Substitutions in a nanobody against a PqqD family protein

The target is an HPr-rel-A system PqqD family protein from Bacteroidota: MTRIKKNIAISDSGFVFDPGTGDSYSLNPTGLEIVQLIKSGKDFQQVLAEMSIKYEVDPESFERYYYDFTTTLKQLRLTESDGED

The starting binder is a 124-residue nanobody: EVQLVESGGGVVQPGRSLRLSCAASGFTFSSYRMHWVRQAPGKGLEWIGNIGNGDNIYYNPSLKSLVTISRDDSTNTLYLQMNSLRAEDTAIYYCARSDLEKPISQLPRDLDSWGKGTLVTVSS

A model of the two together, with the target as the first chain:
Amino acid sequence: MTRIKKNIAISDSGFVFDPGTGDSYSLNPTGLEIVQLIKSGKDFQQVLAEMSIKYEVDPESFERYYYDFTTTLKQLRLTESDGED
Amino acid sequence: EVQLVESGGGVVQPGRSLRLSCAASGFTFSSYRMHWVRQAPGKGLEWIGNIGNGDNIYYNPSLKSLVTISRDDSTNTLYLQMNSLRAEDTAIYYCARSDLEKPISQLPRDLDSWGKGTLVTVSS
Repeated sequence: MTRIKKNIAISDSGFVFDPGTGDSYSLNPTGLEIVQLIKSGKDFQQVLAEMSIKYEVDPESFERYYYDFTTTLKQLRLTESDGED
Repeated sequence: EVQLVESGGGVVQPGRSLRLSCAASGFTFSSYRMHWVRQAPGKGLEWIGNIGNGDNIYYNPSLKSLVTISRDDSTNTLYLQMNSLRAEDTAIYYCARSDLEKPISQLPRDLDSWGKGTLVTVSS
């Protein structure tokens, strides 16, 4: 389950700041919606369900997009370590 | 081809205001989030802010009170209004765009197209 580090600042408009590294990021609208759902404790299936209410979503395409996005978040060190359960 | 051309730079006295423009061509301007970035002599790049679709505007918190970003999608032009300029605002000012299809981009280095910059010198 992907979790965003608690100290990451995320604005409603997609600006992201990591005070630990001093790095800043920009999220596109889809990325912002996914990150907000992840921050609220949603897993992939719950994220897919909520995005499907708002948009025409192909589940297989969205799963690939979600995996690529969350892998990028891990590479940028914006997520908690995998052993945090 | 994608082109971004900054203009409006020059020599200006401290305390004055200056408006920079960025003319865009070769892409659908309204489909991109646009950014302003500056580089002072001998310093690294400093992200100023960006503007997305509509009124979706974000600023570097340290600069928020000094700058205003706007865009005119009918003329494919991005603007930076700078007020109460100080000597430390002397820099080359760049406009850049980010790909709306990428869900996350690291600022400013992951911006995918840049202008050549316009020099602003704040000097008495």

Numbering is sequential along each chain and follows no antibody scheme. All structures and binding outcomes here are computed, not measured.

The target site combines an exposed strand, Ser24 to Leu27, with a helical face bearing Tyr65, Phe69 and Leu76. The binder's CDR3 lies along the strand, with Pro103, Ser105 and Leu107 making main-chain hydrogen bonds to target Asn28, Ser26 and Ser24, respectively, while Ile104 reaches between strand and helix. Nearby, the binder's CDR2 Tyr58 meets target Ser13, and framework Trp47 rests against target Phe15. Each variant is compared with its parent, the best design so far.

Asn56→Gln/Leu107→Thr in the binder produces far looser predicted binding than the parent. Asn56, in CDR2, has no stable contact to lose, whereas Leu107 covers target Phe15 and Ser24 to Ser26. Threonine is shorter and more polar, making it the likelier culprit, though the substitutions are not separated.

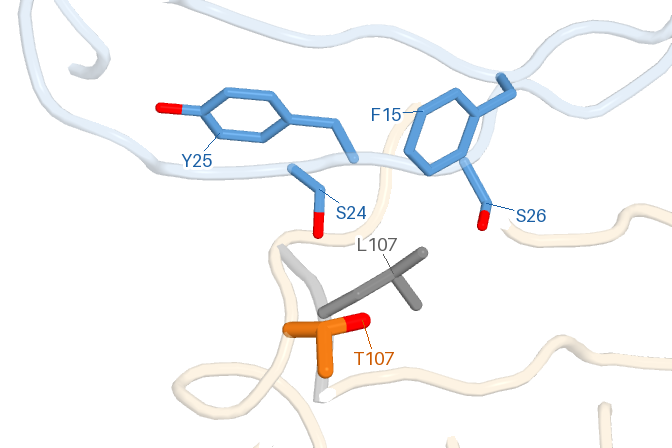
Leu107→Thr, with the old side chain gray, the new one orange, and target Phe15, Ser24, Tyr25 and Ser26 blue. The close-ups each come from a single predicted structure, whose polar contacts are dashed; the text follows the consensus of the predictions, so the two can differ.

After Glu101→Tyr/Ser105→Arg, the binder is predicted to show a large loss in affinity. Glu101 only grazes target Asn28 and Tyr65, but Ser105 pairs with the target strand at Ser26. Arginine may be too bulky there, although no reliable pose emerges to confirm it.

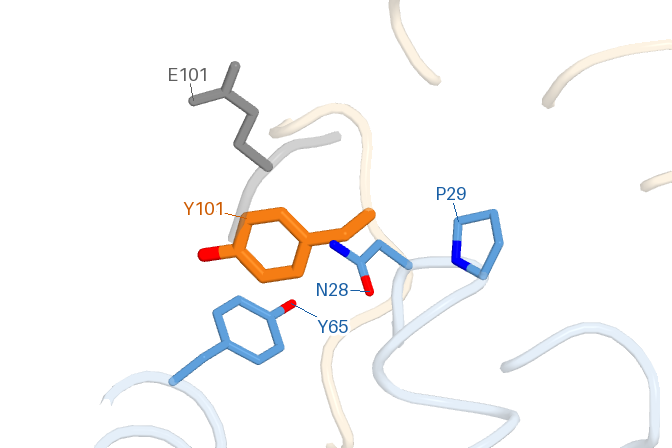
Glu101→Tyr, laid onto the parent's pose, near target Asn28, Pro29 and Tyr65.

Once Glu101→Ile/Ser105→Ala is made, the binder is expected to grip far more loosely than the parent. Alanine should fit wherever serine does and could offer target Ser26 the same backbone bond. Either the serine hydroxyl matters in a way the contacts do not reveal, or the branched isoleucine at 101 may disturb CDR3.

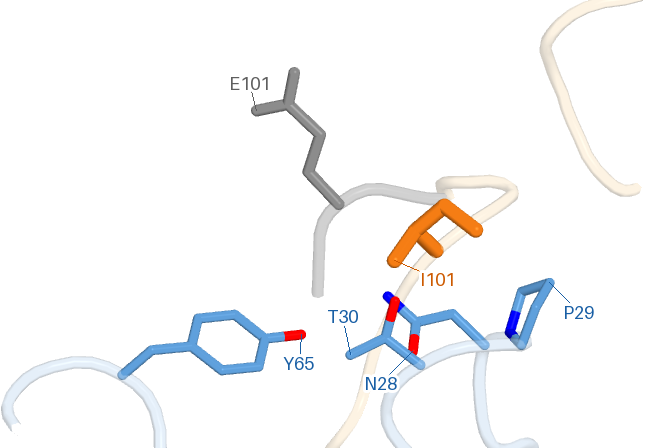
Glu101→Ile, laid onto the parent's pose, near target Asn28, Thr30 and Tyr65.

With Asn56→Tyr/Tyr58→Arg, the binder likely ranks below the parent in computed affinity. Tyr58 lies against target Ser13 and hydrogen bonds to its backbone. A flexible, charged arginine may suit that loop poorly, but the variant cannot be placed with confidence, and the new ring at 56 could also contribute.

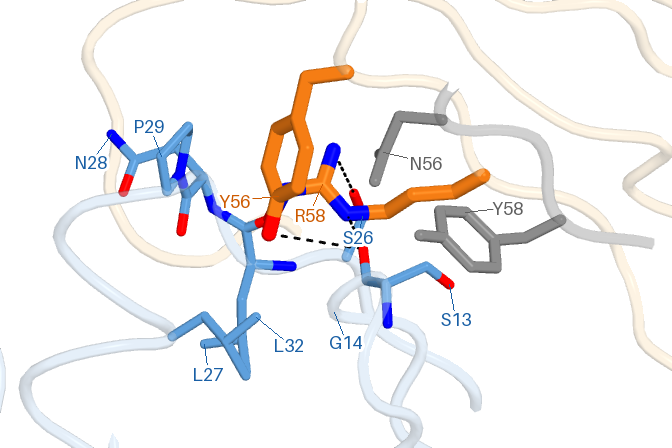
Tyr58→Arg and Asn56→Tyr, with target Ser13, Gly14 and Ser26 to Pro29.

Ile104→Leu produces looser predicted binding than the parent. Ile104 sits in a hydrophobic pocket formed by target Tyr25, Leu27, Phe69 and Leu76, and the leucine variant has no dependable pose. The side chains are isomers, so in this loop the cost probably comes from moving the branch point.

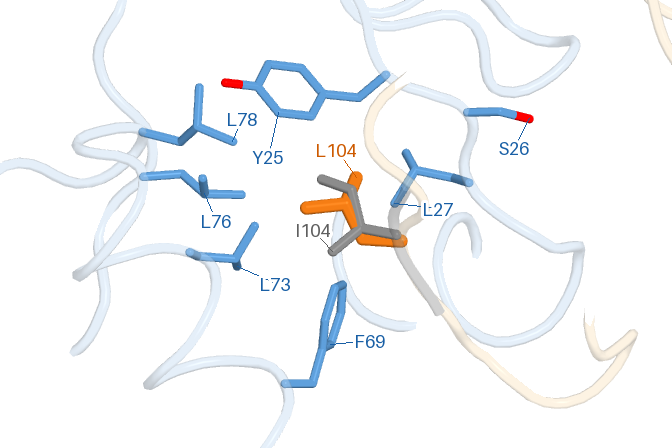
Ile104→Leu among target Tyr25, Leu27, Phe69, Leu73 and Leu76.

After Tyr58→Phe/Leu107→Ile, modelled affinity falls far below the parent's. Position 58 loses its hydroxyl beside target Ser13, and position 107 becomes β-branched where its backbone pairs with target Ser24. Threonine at 107 shares that branching, which hints at a shape problem, though neither is tested alone.

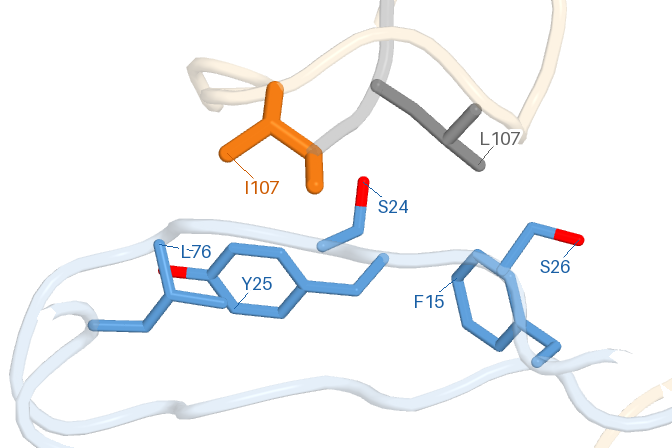
Leu107→Ile beside target Phe15, Ser24, Tyr25 and Ser26.

Once Tyr58→Gly/Glu101→Met/Ile104→Leu is made, the expected grip is far looser than the parent's. Glycine removes the side chain that meets target Ser13, and leucine in the pocket is already unfavorable by itself in this background. Without a credible pose, the loss cannot be apportioned.

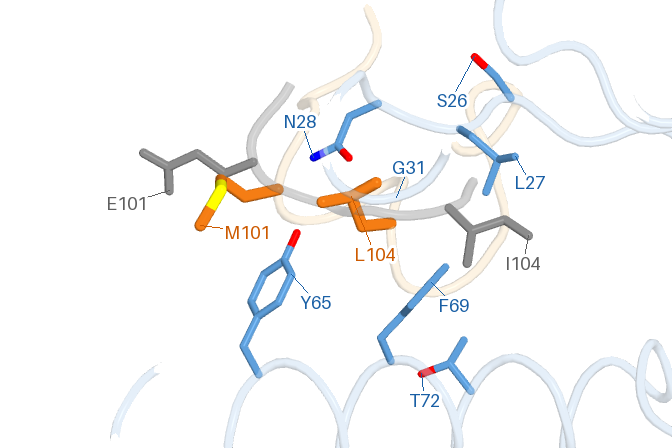
Ile104→Leu and Glu101→Met, laid onto the parent's pose, with target Leu27, Asn28, Tyr65 and Phe69.

With Tyr58→Asn, the binder ranks above the parent in predicted affinity and becomes the new parent. Where tyrosine engages only target Ser13, asparagine hydrogen bonds to the backbone of Ser13, Gly14 and Phe15 and to the Ser13 side chain. Binder Asn56 and the Ile57 backbone also gain bonds to Ser13. The short amide, both donor and acceptor, apparently lets CDR2 settle against this exposed main chain.

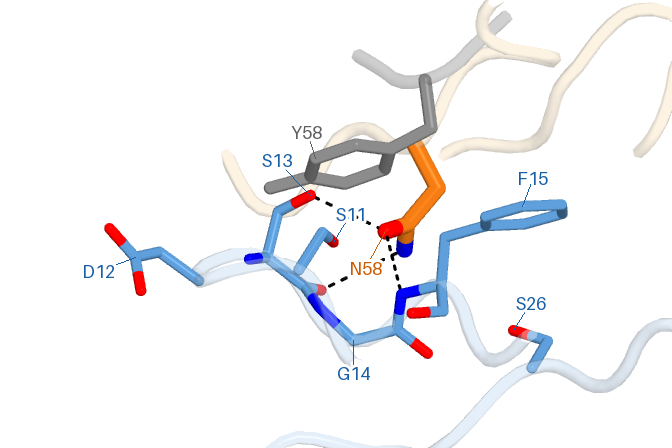
Tyr58→Asn beside target Ser11 to Phe15 and Ser26.

Gln106→Val produces far looser predicted binding than this parent. Gln106 lies against target Tyr25, and the variant has no convincing pose. Valine may be too short to cover the ring as glutamine does.

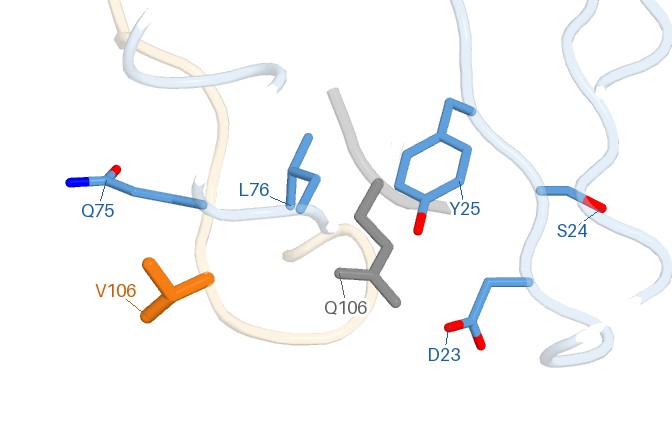
Gln106→Val, laid onto the parent's pose, near target Asp23, Tyr25 and Leu76.

After Ser105→Ile, the binder shows a large computed loss in affinity. Serine's bond to target Ser26 uses only main-chain atoms, yet this single substitution shows that the side chain matters. A bulky hydrophobic group may keep the two backbones from pairing.

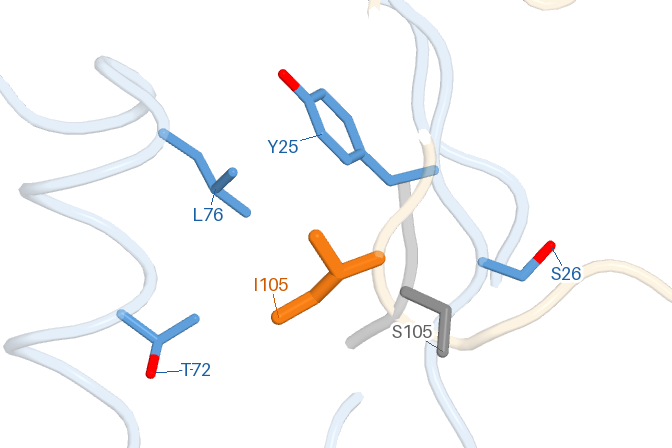
Ser105→Ile with target Tyr25, Ser26, Thr72 and Leu76.

Once Arg33→Leu/Ile57→Leu/Gln106→Met is made, the binder is predicted to hold the target far more loosely. In the parent, Arg33 of CDR1 brushes target Ser26 to Pro29, the Ile57 backbone bonds to Ser13, and Gln106 covers Tyr25. All three CDRs change and the pose is uncertain, so no single cause stands out.

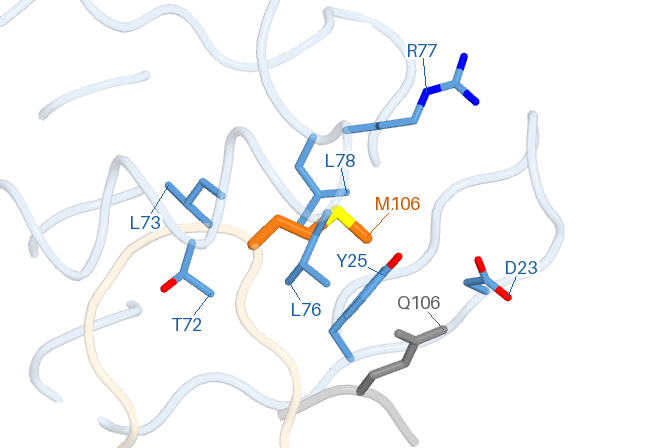
Gln106→Met, laid onto the parent's pose, near target Asp23, Tyr25 and Leu76.

With Asn56→Asp/Leu100→Glu/Ser105→Asp, the binder likely ranks far below the parent in modelled affinity. The original residues bond to target Ser13, Asn28 and Ser26, respectively, the latter two through the binder's backbone. Carboxylates are costly to strip of water, which might matter most at 105, close against the strand.

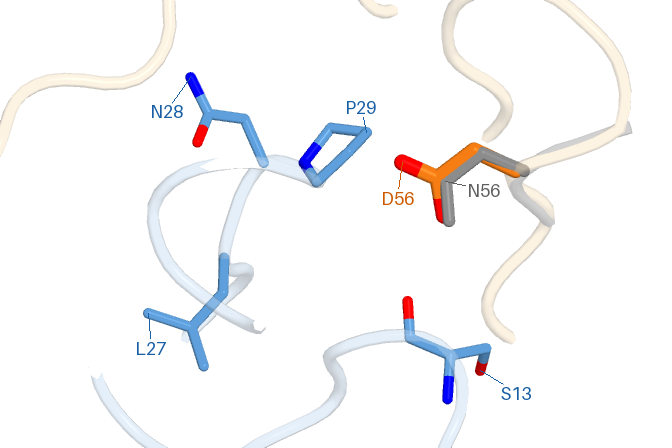
Asn56→Asp, laid onto the parent's pose, near target Ser13, Asn28 and Pro29.

Leu100→Asp/Pro103→Gly produces tighter predicted binding, and both substitutions are carried forward. Both positions keep their backbone bonds to target Asn28, though glycine gives up proline's contact with Tyr65 and Phe69. The binder's Glu101 backbone switches from target Asn28 to Tyr65 and Ile104 reaches target Leu73, while Lys102 releases target Asn28 and Leu107 leaves target Phe15. The loop seems to reseat itself, but neither substitution can be credited alone.

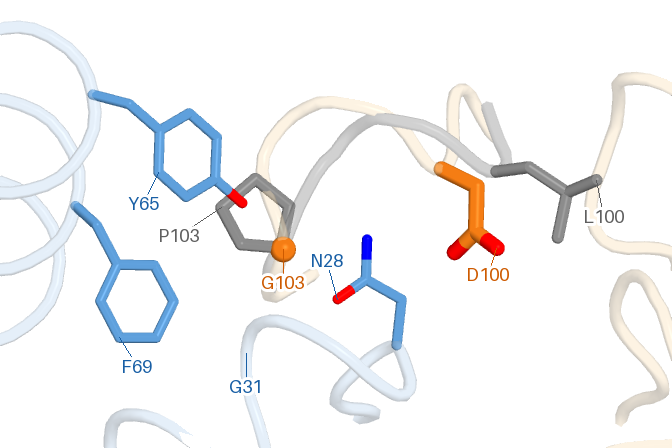
Pro103→Gly and Leu100→Asp with target Asn28, Gly31, Tyr65 and Phe69.

After Arg33→Ser/Gly103→Leu, predicted affinity drops steeply from the parent's. Leu103 keeps the bond to target Asn28 and adds contact with Thr30, Gly31 and Phe69, while Ser33 loses arginine's light touch. CDR2 trades contacts too: Asn50 loses its bond to target Ser26, and Asn58 loses one to the Ser13 backbone while gaining one to target Ser11. The added packing may come at the price of a displaced binder.

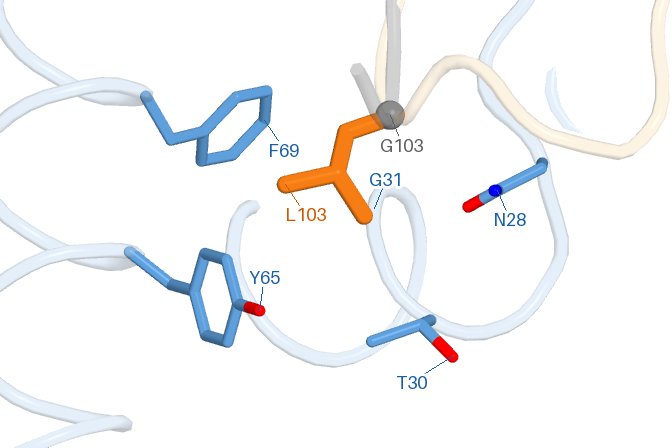
Gly103→Leu beside target Asn28, Thr30, Gly31, Tyr65 and Phe69.

Once Glu101→Leu is made, the binder is expected to grip about as tightly as the parent, which is retained. The backbone bond to target Tyr65 gives way to a glancing contact. Exchanging a charge for a hydrophobe with so little effect suggests that this side chain contributes little to the interface.

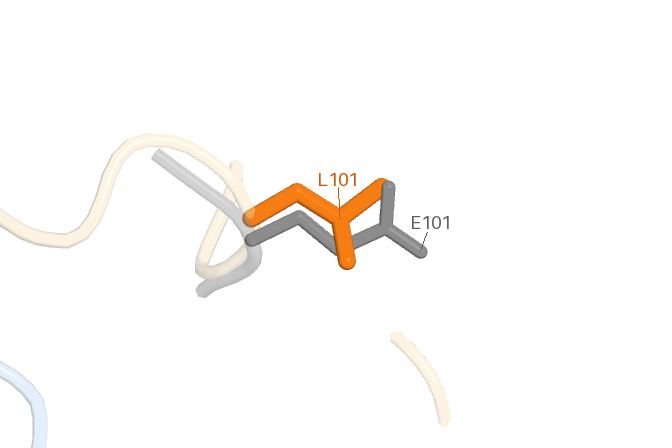
Glu101→Leu, with no target residue near enough to draw.

With Ser105→Asn, the binder ranks far below the parent in computed affinity. No trustworthy pose remains to show the pairing with target Ser26. Asparagine is polar and only modestly larger than serine, so polarity alone seems insufficient here.

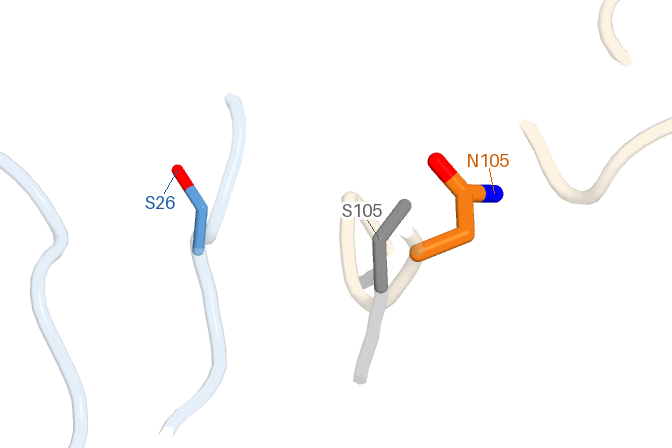
Ser105→Asn next to target Ser26.

Gly103→Pro/Ile104→Leu/Ser105→Thr produces tighter predicted binding and becomes the parent. Pro103 again lies against target Tyr65 and Phe69, binder Lys102 recovers its backbone bond to Asn28, and Thr105 keeps the pairing with Ser26. Leu104 touches target Tyr25, Leu27 and Phe69 but not Leu73 or Leu76. Since leucine alone is unfavorable in the starting loop, it either suits its new neighbors or is offset by them. Threonine may be accommodated because, like serine, it is small and carries a hydroxyl.

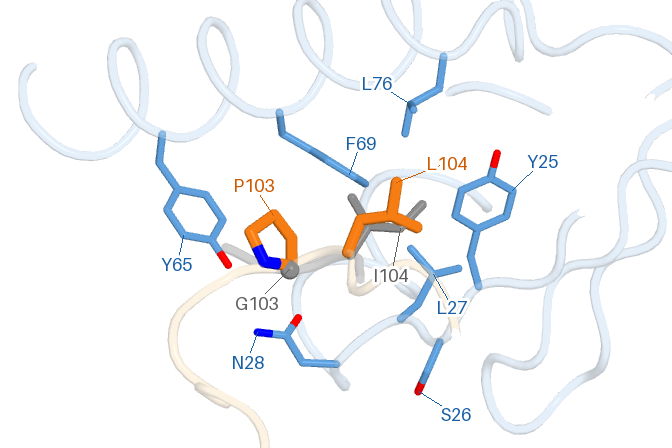
Ile104→Leu and Gly103→Pro with target Tyr25, Leu27, Asn28, Tyr65 and Phe69.

After Asn50→Gln/Gln106→Trp, the binder shows a large predicted loss relative to the parent. Tryptophan keeps the contact with target Tyr25 and extends to Asp23 and Leu76. However, Gln50 loses asparagine's hydrogen bond to target Ser26, and binder Asn58 loses its bond to the Phe15 backbone. Damage to the CDR2 network may outweigh the extra surface, or the indole may itself shift the binder.

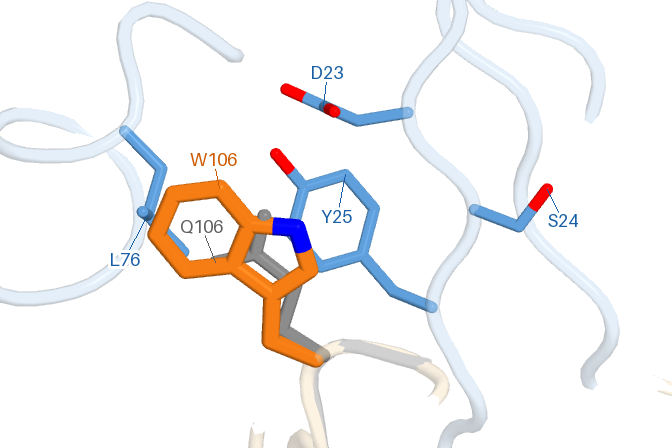
Gln106→Trp with target Asp23, Ser24, Tyr25 and Leu76.

The best design overall carries Tyr58→Asn/Leu100→Asp/Ile104→Leu/Ser105→Thr and is predicted to bind far better than the start, with a confidently modelled interface: EVQLVESGGGVVQPGRSLRLSCAASGFTFSSYRMHWVRQAPGKGLEWIGNIGNGDNINYNPSLKSLVTISRDDSTNTLYLQMNSLRAEDTAIYYCARSDDEKPLTQLPRDLDSWGKGTLVTVSS

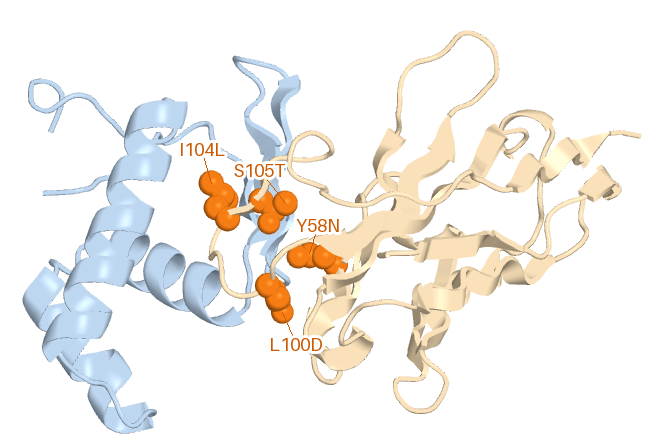
The final complex, with the target pale blue, the binder pale orange and side chains that differ from the start as orange spheres.

For this target, the predictions favor a CDR3 whose backbone at 103, 105 and 107 pairs with target Asn28, Ser26 and Ser24. Proline at 103 adds contact with the helix aromatics, although glycine also appears in an improved variant. Position 104 fills the hydrophobic pocket with isoleucine or, depending on its neighbors, leucine. Position 105 does best as serine or threonine, 106 as glutamine against target Tyr25, and 107 as leucine along the strand. Positions 100 and 101 bond through their backbones, with aspartate accepted at 100 and glutamate or leucine at 101.

In CDR2, the predictions favor short amides: Asn58 against the target backbone from Ser13 to Phe15, the only gain traced to a single substitution, and Asn50 facing target Ser26. Framework Trp47 and Pro61 cover target Phe15. The clearest things to avoid are isoleucine or asparagine at 105 and valine at 106. Combined substitutions also cast suspicion on charge at 105, β-branching at 107, replacing Arg33, and bulk at 103 or 106, where extra contacts come with a disturbed CDR2 and weaker predicted binding.